# Reshaping a nanobody against a Bradyrhizobium syntaxin-domain protein

The starting design is a nanobody with no settled position on its target, a syntaxin N-terminal domain-containing protein from Bradyrhizobium. Structures and outcomes here are computed rather than measured, with each substitution judged by how favorable the predicted interface looks.

Target sequence: MTELEVIAKNILGLKQLLRVAWEDLGSTHLGLSERREIRSQMRRAAADLHHALQDFQDEHDRLRKLHAEKCEKEAPRRVKLRLVD

Starting nanobody: QVQLVESGGGLVQAGGSLRLSCAASRRTLSSRHVAWFRQAPGKEREFVAKIEGSDDTTTYGDSVKGRFTISRDKGKNTVYLQMDSLKPEDTAVYYCAARYFAFGYYDEDSYDYWGQGTQVTVSS

The predicted pose of the binder on its target:
């Protein structure tokens, strides 16, 4: 499994966790302490999701940079700094 | 690929102390949930301690509670396991592992990244 696939799997799992928690708060008869615990769990899951989304973007950018470097045409010293534009 | 690297293992006398470190090769551990597991010869791997990425809440296995401390150094993106009052029964290979989920499964199958392990040997 690639790094992007690992991160994507975790993003999907976190989104599902948040969806279930939201449904529980909205449609289930719960006491105050249970509701408080679910909200705490949702806050932590949202923070986890934020970090996973950032990691996904970072890994995507890393792979794009590596691909560009692999396909890159070398750009030797084409421009001298003392040649004024 | 992300790799976790454990360090700090070794030989120590009973009653002594060691500090294990877990670091990631390319990604920070500052936001990840990190756990230590250990495996003694002929035994199944057992949970030792975990630290939650979101709020640094810690949880310990019963056999190490009060003697071991897990902590995070956000500046170095490193997770530590401070092991005090070591006993011969603590002799094992110690593994660090990391995942994104705050909740869910506590078994080893729920972790996305694993280290290769570091040997800790406690002699009497």
């Amino acid at each position: 499994m690639t790094e992007l696939e690992v991160i994507a799997k975790n993003i999907l799992g976190l989104k599902q966790l948040l969806r279930v928690a939201w449904e529980d708060l909205g449609s289930t008869h719960l006491g105050l302490s249970e509701r408080r615990e679910i909200r705490s769990q949702m806050r932590r899951a949202a923070a986890d999701l934020h970090h996973a989304l950032q990691d996904f973007q970072d890994e995507h950018d890393r792979l794009r940079k590596l691909h560009a470097e692999k396909c890159e045409k070398e750009a030797p010293r084409r421009v001298k700094l003392r040649l004024v534009d | 690929q992300v790799q976790l690297v454990e360090s700090g293992g070794g030989l120590v006398q009973a009653g002594g102390s060691l500090r294990l470190s877990c670091a990631a090769s390319r990604r920070t551990l500052s936001s990840r949930h990190v756990a230590w597991f250990r495996q003694a010869p002929g035994k199944e791997r057992e949970f030792v301690a975990k630290i939650e990425g979101s709020d640094d809440t810690t949880t310990y296995g019963d056999s190490v509670k009060g003697r071991f401390t897990i902590s995070r150094d956000k500046g170095k993106n490193t997770v530590y396991l401070q092991m005090d009052s070591l006993k011969p029964e603590d002799t094992a290979v110690y593994y660090c592992a990391a995942r994104y989920f705050a909740f869910g499964y506590y078994d080893e199958d729920s972790y996305d990244y694993w280290g290769q392990g570091t040997q800790v040997t406690v002699s009497s």

Numbering runs sequentially along each chain, not by an antibody scheme, and residues belong to the nanobody unless marked as the target's. Each variant is built on, and compared with, the best design so far, called the working design.

## F103->Q and Y113->F

Q: What happens when F103->Q and Y113->F make one CDR3 position more polar and another less so?

A: The modelled interface deteriorates. Neither version sits reliably on the target, so contacts cannot explain the difference. The starting sequence remains the working design.

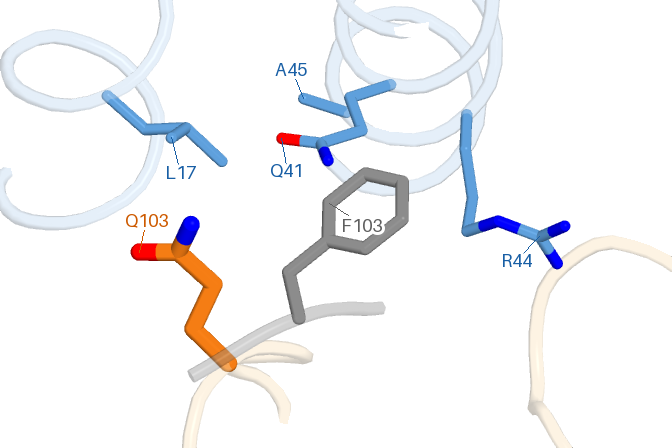
F103->Q with target L17, Q41, R44 and A45, showing the old side chain in gray, the new one in orange and target residues in blue. Only one of the repeated predictions is pictured each time, with dashes for its possible hydrogen bonds; the description keeps to bonds found in a majority of the models.

## S31->F and F101->Y

Q: How does the nanobody respond to a ring in CDR1, S31->F, and a hydroxyl in CDR3, F101->Y?

A: Its modelled interface deteriorates, and both substitutions are dropped. Placement is uncertain before and after, and neither change can be singled out.

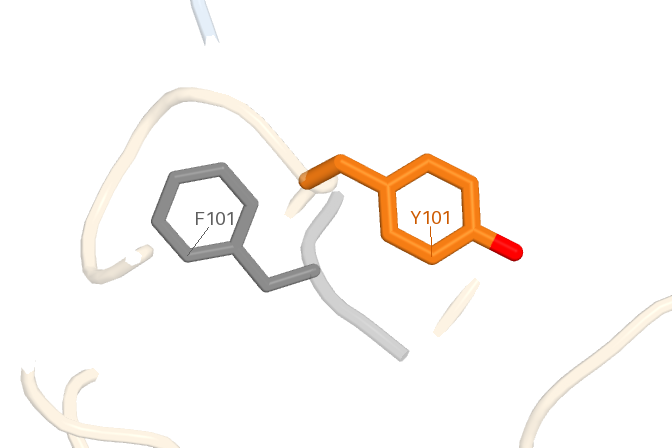
F101->Y, with the old nanobody laid onto the new pose and no target residue near enough to draw.

## F101->N

Q: What does F101->N do on its own, trading a CDR3 ring for a small amide?

A: It makes the modelled interface deteriorate, so F101 stays. There is still no dependable pose from which to read a cause.

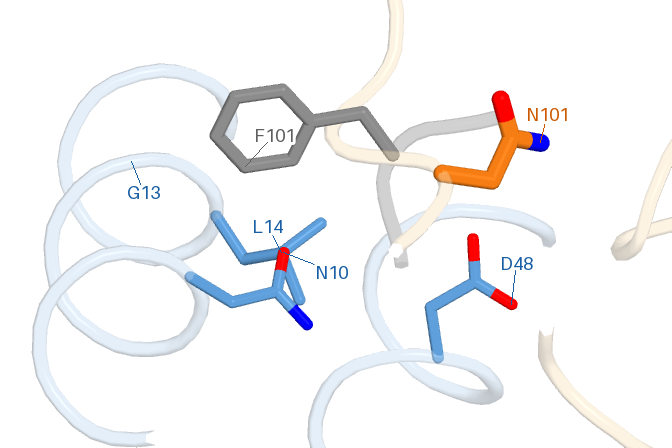
F101->N with target N10, G13, L14 and D48.

## R32->K and S54->Y

Q: What follows from R32->K in CDR1 together with S54->Y in CDR2?

A: The modelled interface improves, and this variant becomes the working design. The previously unsettled nanobody now takes a definite position against the target's helices. K32 forms a salt bridge with target D55, while Y54 rests against target R44 and A47. A tyrosine ring offers far more packing surface than serine, which may suit the long arginine side chain and the alanine methyl group. Because the substitutions arrive together, the credit belongs to the pair.

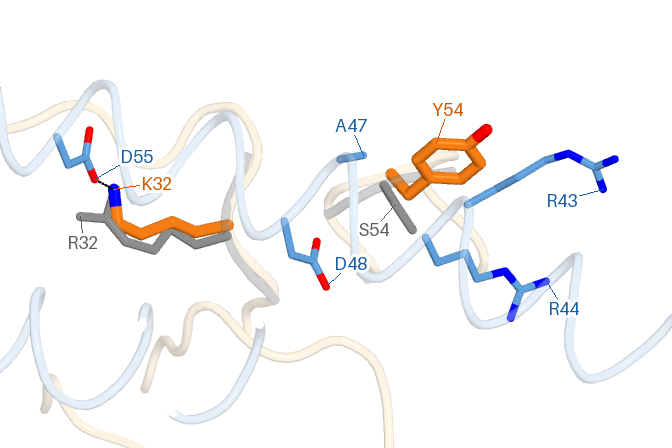
S54->Y and R32->K with target R43, R44, A47, D48 and D55.

## F101->I and F103->Y

Q: What is the effect of replacing both CDR3 phenylalanines, through F101->I and F103->Y?

A: The modelled interface improves greatly, and both are carried forward. F101 lies against target N10, G13 and L14, and I101 keeps N10 and L14. F103 touches target Q41, whereas Y103 finds no lasting partner. No new contact accounts for the gain, though compact, hydrophobic isoleucine may fit beside the target's leucine more comfortably than a ring.

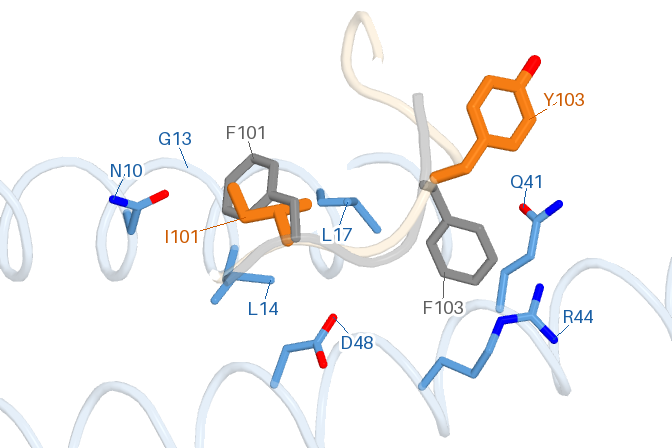
F101->I and F103->Y with target N10, G13, L14, L17, Q41, R44 and D48.

## S31->N

Q: How does S31->N, a swap between small polar residues in CDR1, turn out?

A: The modelled interface improves, so N31 joins the working design. Both serine and asparagine lean on target H51. The longer amide may meet the histidine ring more snugly, but the unchanged partner leaves the reason open.

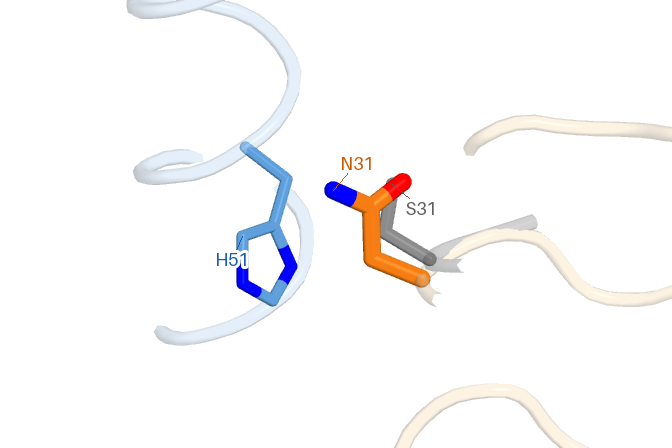
S31->N beside target H51.

## Y100->R and I101->F

Q: What if Y100->R brings a positive charge into CDR3 while I101->F restores the neighboring ring?

A: The modelled interface deteriorates sharply, and the variant is set aside. In the working design, Y100 nestles among target I7, N10, A52 and D55 and hydrogen bonds to D55, while I101 touches target N10 and L14. The variant has no clear placement. Flexible, charged arginine is plausibly a poor substitute for a ring in this partly nonpolar site, though either substitution could contribute.

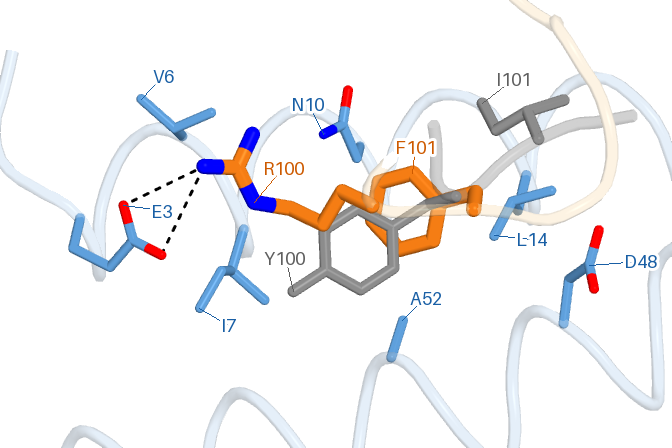
Y100->R and I101->F with target E3, V6, I7, N10, L14, D48 and A52.

## I101->F

Q: What does I101->F do alone?

A: It causes a large deterioration in the modelled interface, so I101 stays. Phenylalanine keeps isoleucine's contacts with target N10 and L14 and also reaches target G13, so touching more of the target need not mean fitting it better. This isolated reversal suggests that isoleucine matters to the earlier gain from F101->I and F103->Y, perhaps through its shape.

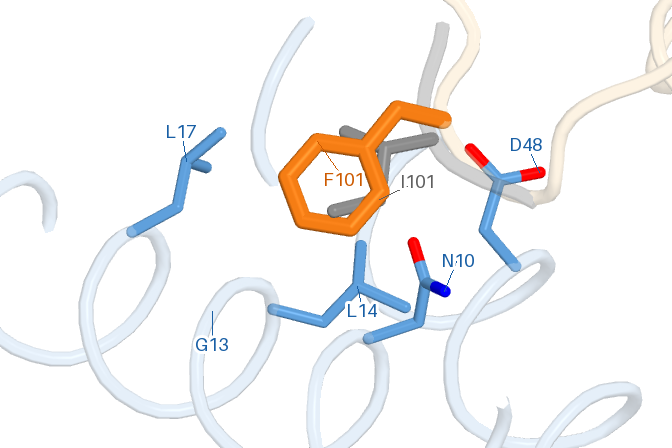
I101->F with target N10, G13, L14, L17 and D48.

## N31->E and Y100->V

Q: How do an acid in CDR1, N31->E, and a small branched residue in CDR3, Y100->V, fare together?

A: The modelled interface deteriorates markedly, and neither is kept. N31 normally rests on target H51, and Y100 spans from target I7 to D55, but the variant cannot be placed reliably. Valine lacks tyrosine's reach and hydroxyl, a possible cause that cannot be separated from the new charge at position 31.

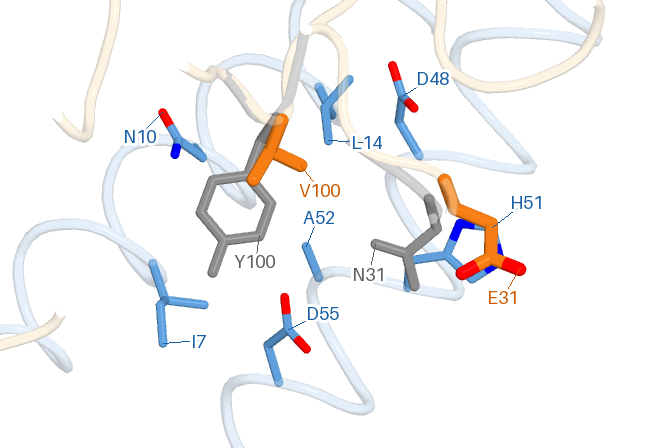
Y100->V and N31->E with target I7, N10, L14, D48, H51, A52 and D55.

## R26->E and Y100->V

Q: What happens when Y100->V accompanies a CDR1 charge reversal, R26->E?

A: The modelled interface deteriorates severely, leaving the working design unchanged. R26 forms a salt bridge with target E59 and packs against target R62 despite their like charges. Glutamate might suit that arginine, but would be expected to repel target E59. With the Y100 ring also gone and the pose now uncertain, that trade cannot be assessed.

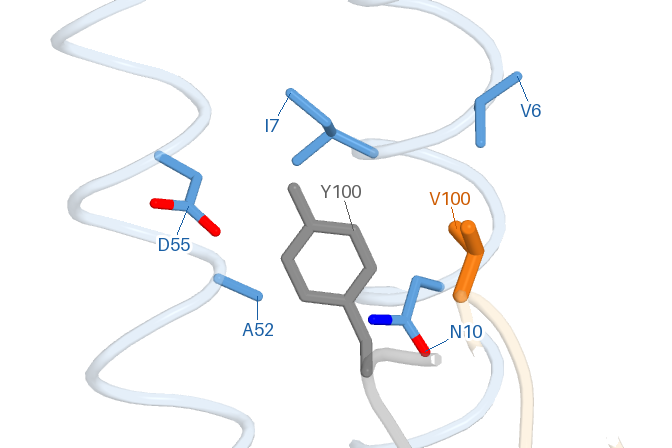
Y100->V with target V6, I7, N10, A52 and D55.

## R27->Y and Y100->R

Q: What comes of exchanging residue types between CDR1 and CDR3, with R27->Y and Y100->R?

A: The modelled interface deteriorates greatly, and the exchange is discarded. R27 makes salt bridges to target E3 and E59 and lies against target D55. Neutral tyrosine cannot form such bridges, and the variant has no settled pose. Losing that charge, the Y100 ring, or both could be responsible.

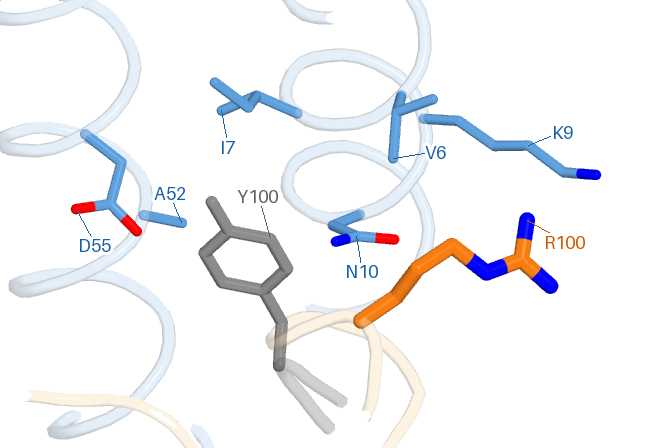
Y100->R with target V6, I7, K9, N10, A52 and D55.

## A102->N and Y106->D

Q: What results when A102->N and Y106->D make CDR3 more polar?

A: The modelled interface improves, and both enter the working design. The contacts do not explain why. The backbone of A102 hydrogen bonds to target D48, whereas N102 only grazes it, and position 106 has no consistent target partner in either form. An indirect effect on the loop's shape is possible.

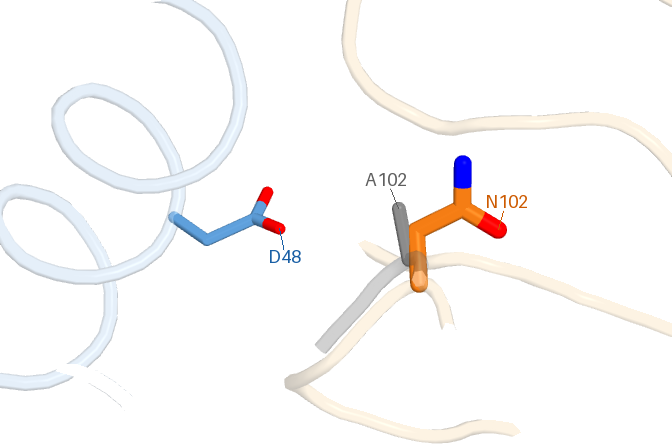
A102->N beside target D48.

## R27->Y and Y100->N

Q: How does R27->Y fare alongside a small amide in CDR3, Y100->N?

A: A steep deterioration of the modelled interface follows, so R27 and Y100 remain. The substitutions remove both the charge that pairs with target E3 and E59 and the ring that meets target I7 and A52, and the placement becomes uncertain. Asparagine can hydrogen bond, but is probably too short to replace tyrosine here.

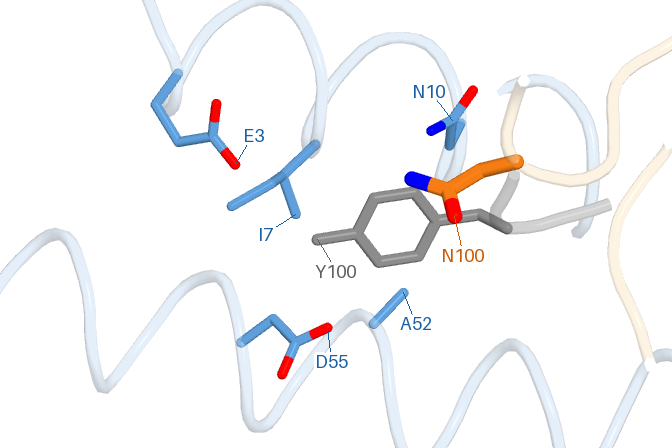
Y100->N with target E3, I7, N10, A52 and D55.

## Y54->S and I101->F

Q: What happens when Y54->S and I101->F return these positions to their starting residues?

A: The modelled interface deteriorates, and neither reversal is kept. Where Y54 rests on target R44 and A47, S54 only brushes target R44 and D48. F101 retains I101's contacts with target N10, G13 and L14 and extends to target L17 and D48. Elsewhere, D112 gains a salt bridge with target K9 and Y113 meets target V6, while R27 stops packing against target E3. The decline is smaller than for I101->F alone, but the working design has since changed, so the effect of Y54->S cannot be extracted.

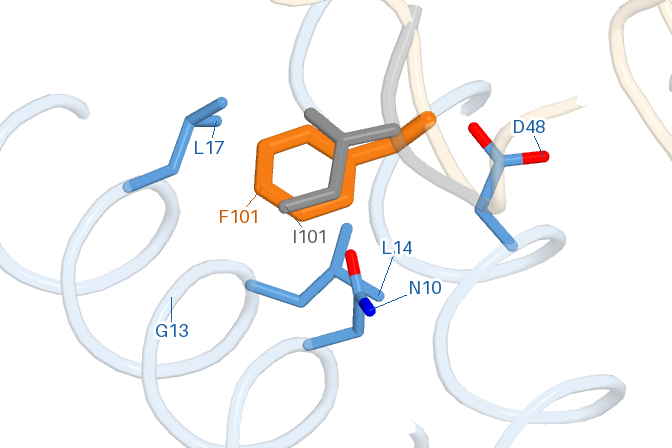
I101->F with target N10, G13, L14, L17 and D48.

## Y54->S and D112->R

Q: What if Y54->S comes with a CDR3 charge reversal, D112->R?

A: The modelled interface deteriorates heavily, and the working design stands. Y54 provides packing against target R44 and A47, while D112 touches target V6 and hydrogen bonds to target N10. The variant has no dependable pose. A long, positive side chain may be unwelcome near target K9, although the missing tyrosine could also matter.

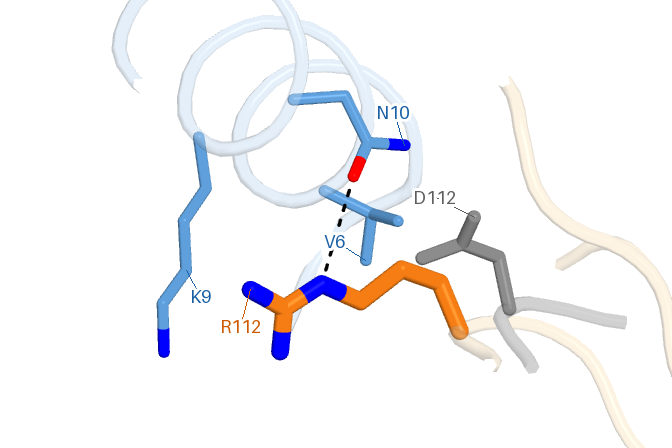
D112->R with target V6, K9 and N10.

## N31->S and K32->R

Q: What is the effect of restoring the original CDR1 with N31->S and K32->R?

A: The modelled interface deteriorates, so N31 and K32 stay. The direct contacts do not explain it: either residue at 31 packs against and hydrogen bonds to target H51, and either at 32 forms a salt bridge with target D55. Elsewhere, N102 gains a backbone hydrogen bond to target D48 and Y113 touches target V6, while R27 loses its packing against target E3. These shifts hint at a slightly different seating.

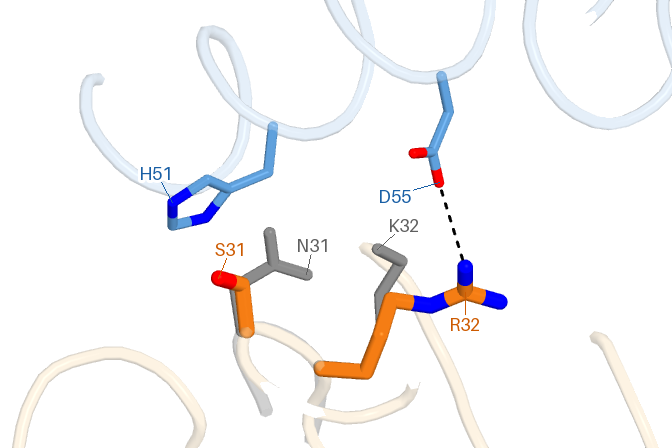
N31->S and K32->R with target H51 and D55.

## R27->L and D112->K

Q: What follows when R27->L removes a positive charge from CDR1 and D112->K puts one in CDR3?

A: The modelled interface deteriorates sharply, and the variant is dropped. Its position on the target is unresolved. Leucine cannot reproduce R27's salt bridges to target E3 and E59, and lysine may be a poor replacement for the short acid beside target V6 and N10. Either loss could contribute.

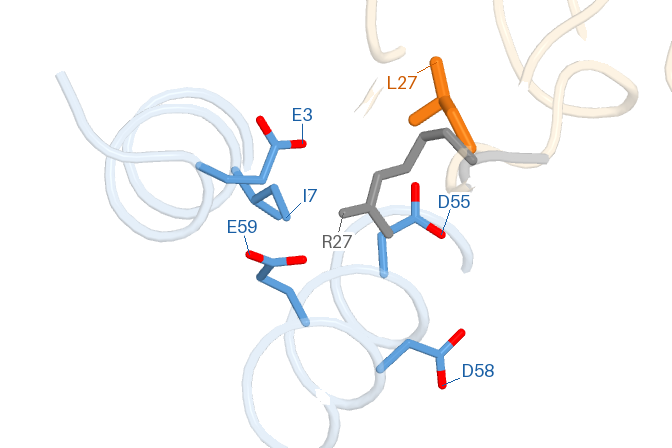
R27->L with target E3, I7, D55, D58 and E59, with the variant laid onto the earlier design's pose.

## The overall best design

The best design is the one reached with A102->N and Y106->D, which also carries S31->N, R32->K, S54->Y, F101->I and F103->Y. Its modelled interface improves greatly on the start and is predicted with confidence.

Final nanobody: QVQLVESGGGLVQAGGSLRLSCAASRRTLSNKHVAWFRQAPGKEREFVAKIEGYDDTTTYGDSVKGRFTISRDKGKNTVYLQMDSLKPEDTAVYYCAARYINYGYDDEDSYDYWGQGTQVTVSS

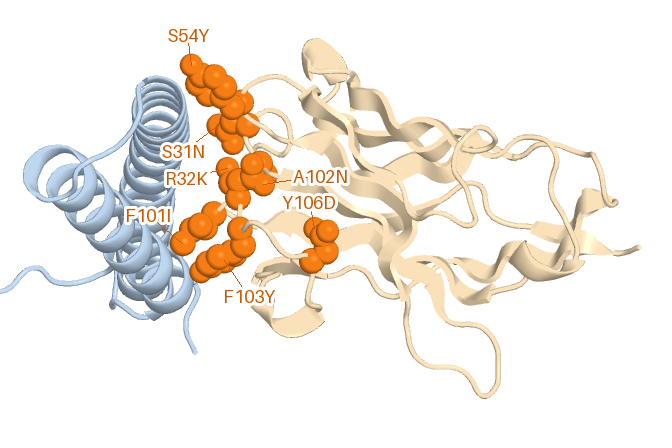
The whole final complex, with the target in pale blue, the nanobody in pale orange and side chains that differ from the start as orange spheres.

## What this target wants from a binder

The predictions favor positive CDR1 side chains facing the target's acids: R26 with target E59, R27 with target E3 and E59, and K32 with target D55. Polar neighbors add hydrogen bonds, N31 to target H51 and H33 to target D48, with asparagine preferred over serine at 31. In CDR2, the ring of Y54 covers target R44 and A47.

In CDR3, they favor tyrosine at 100, packing among target I7, N10 and A52 while hydrogen bonding to target D55, and a branched hydrophobic isoleucine at 101 against target N10, G13 and L14. The short acid D112 meets target V6 and N10, and Y113 hydrogen bonds to target E3, which framework V2 also touches.

The clearest thing to avoid is phenylalanine in place of I101, despite its wider reach. Every variant that replaces Y100, removes the charge of R26 or R27, or makes position 112 positive also fares far worse. Those substitutions always come in pairs, so their individual costs are unknown, but the predictions favor preserving all of these residues.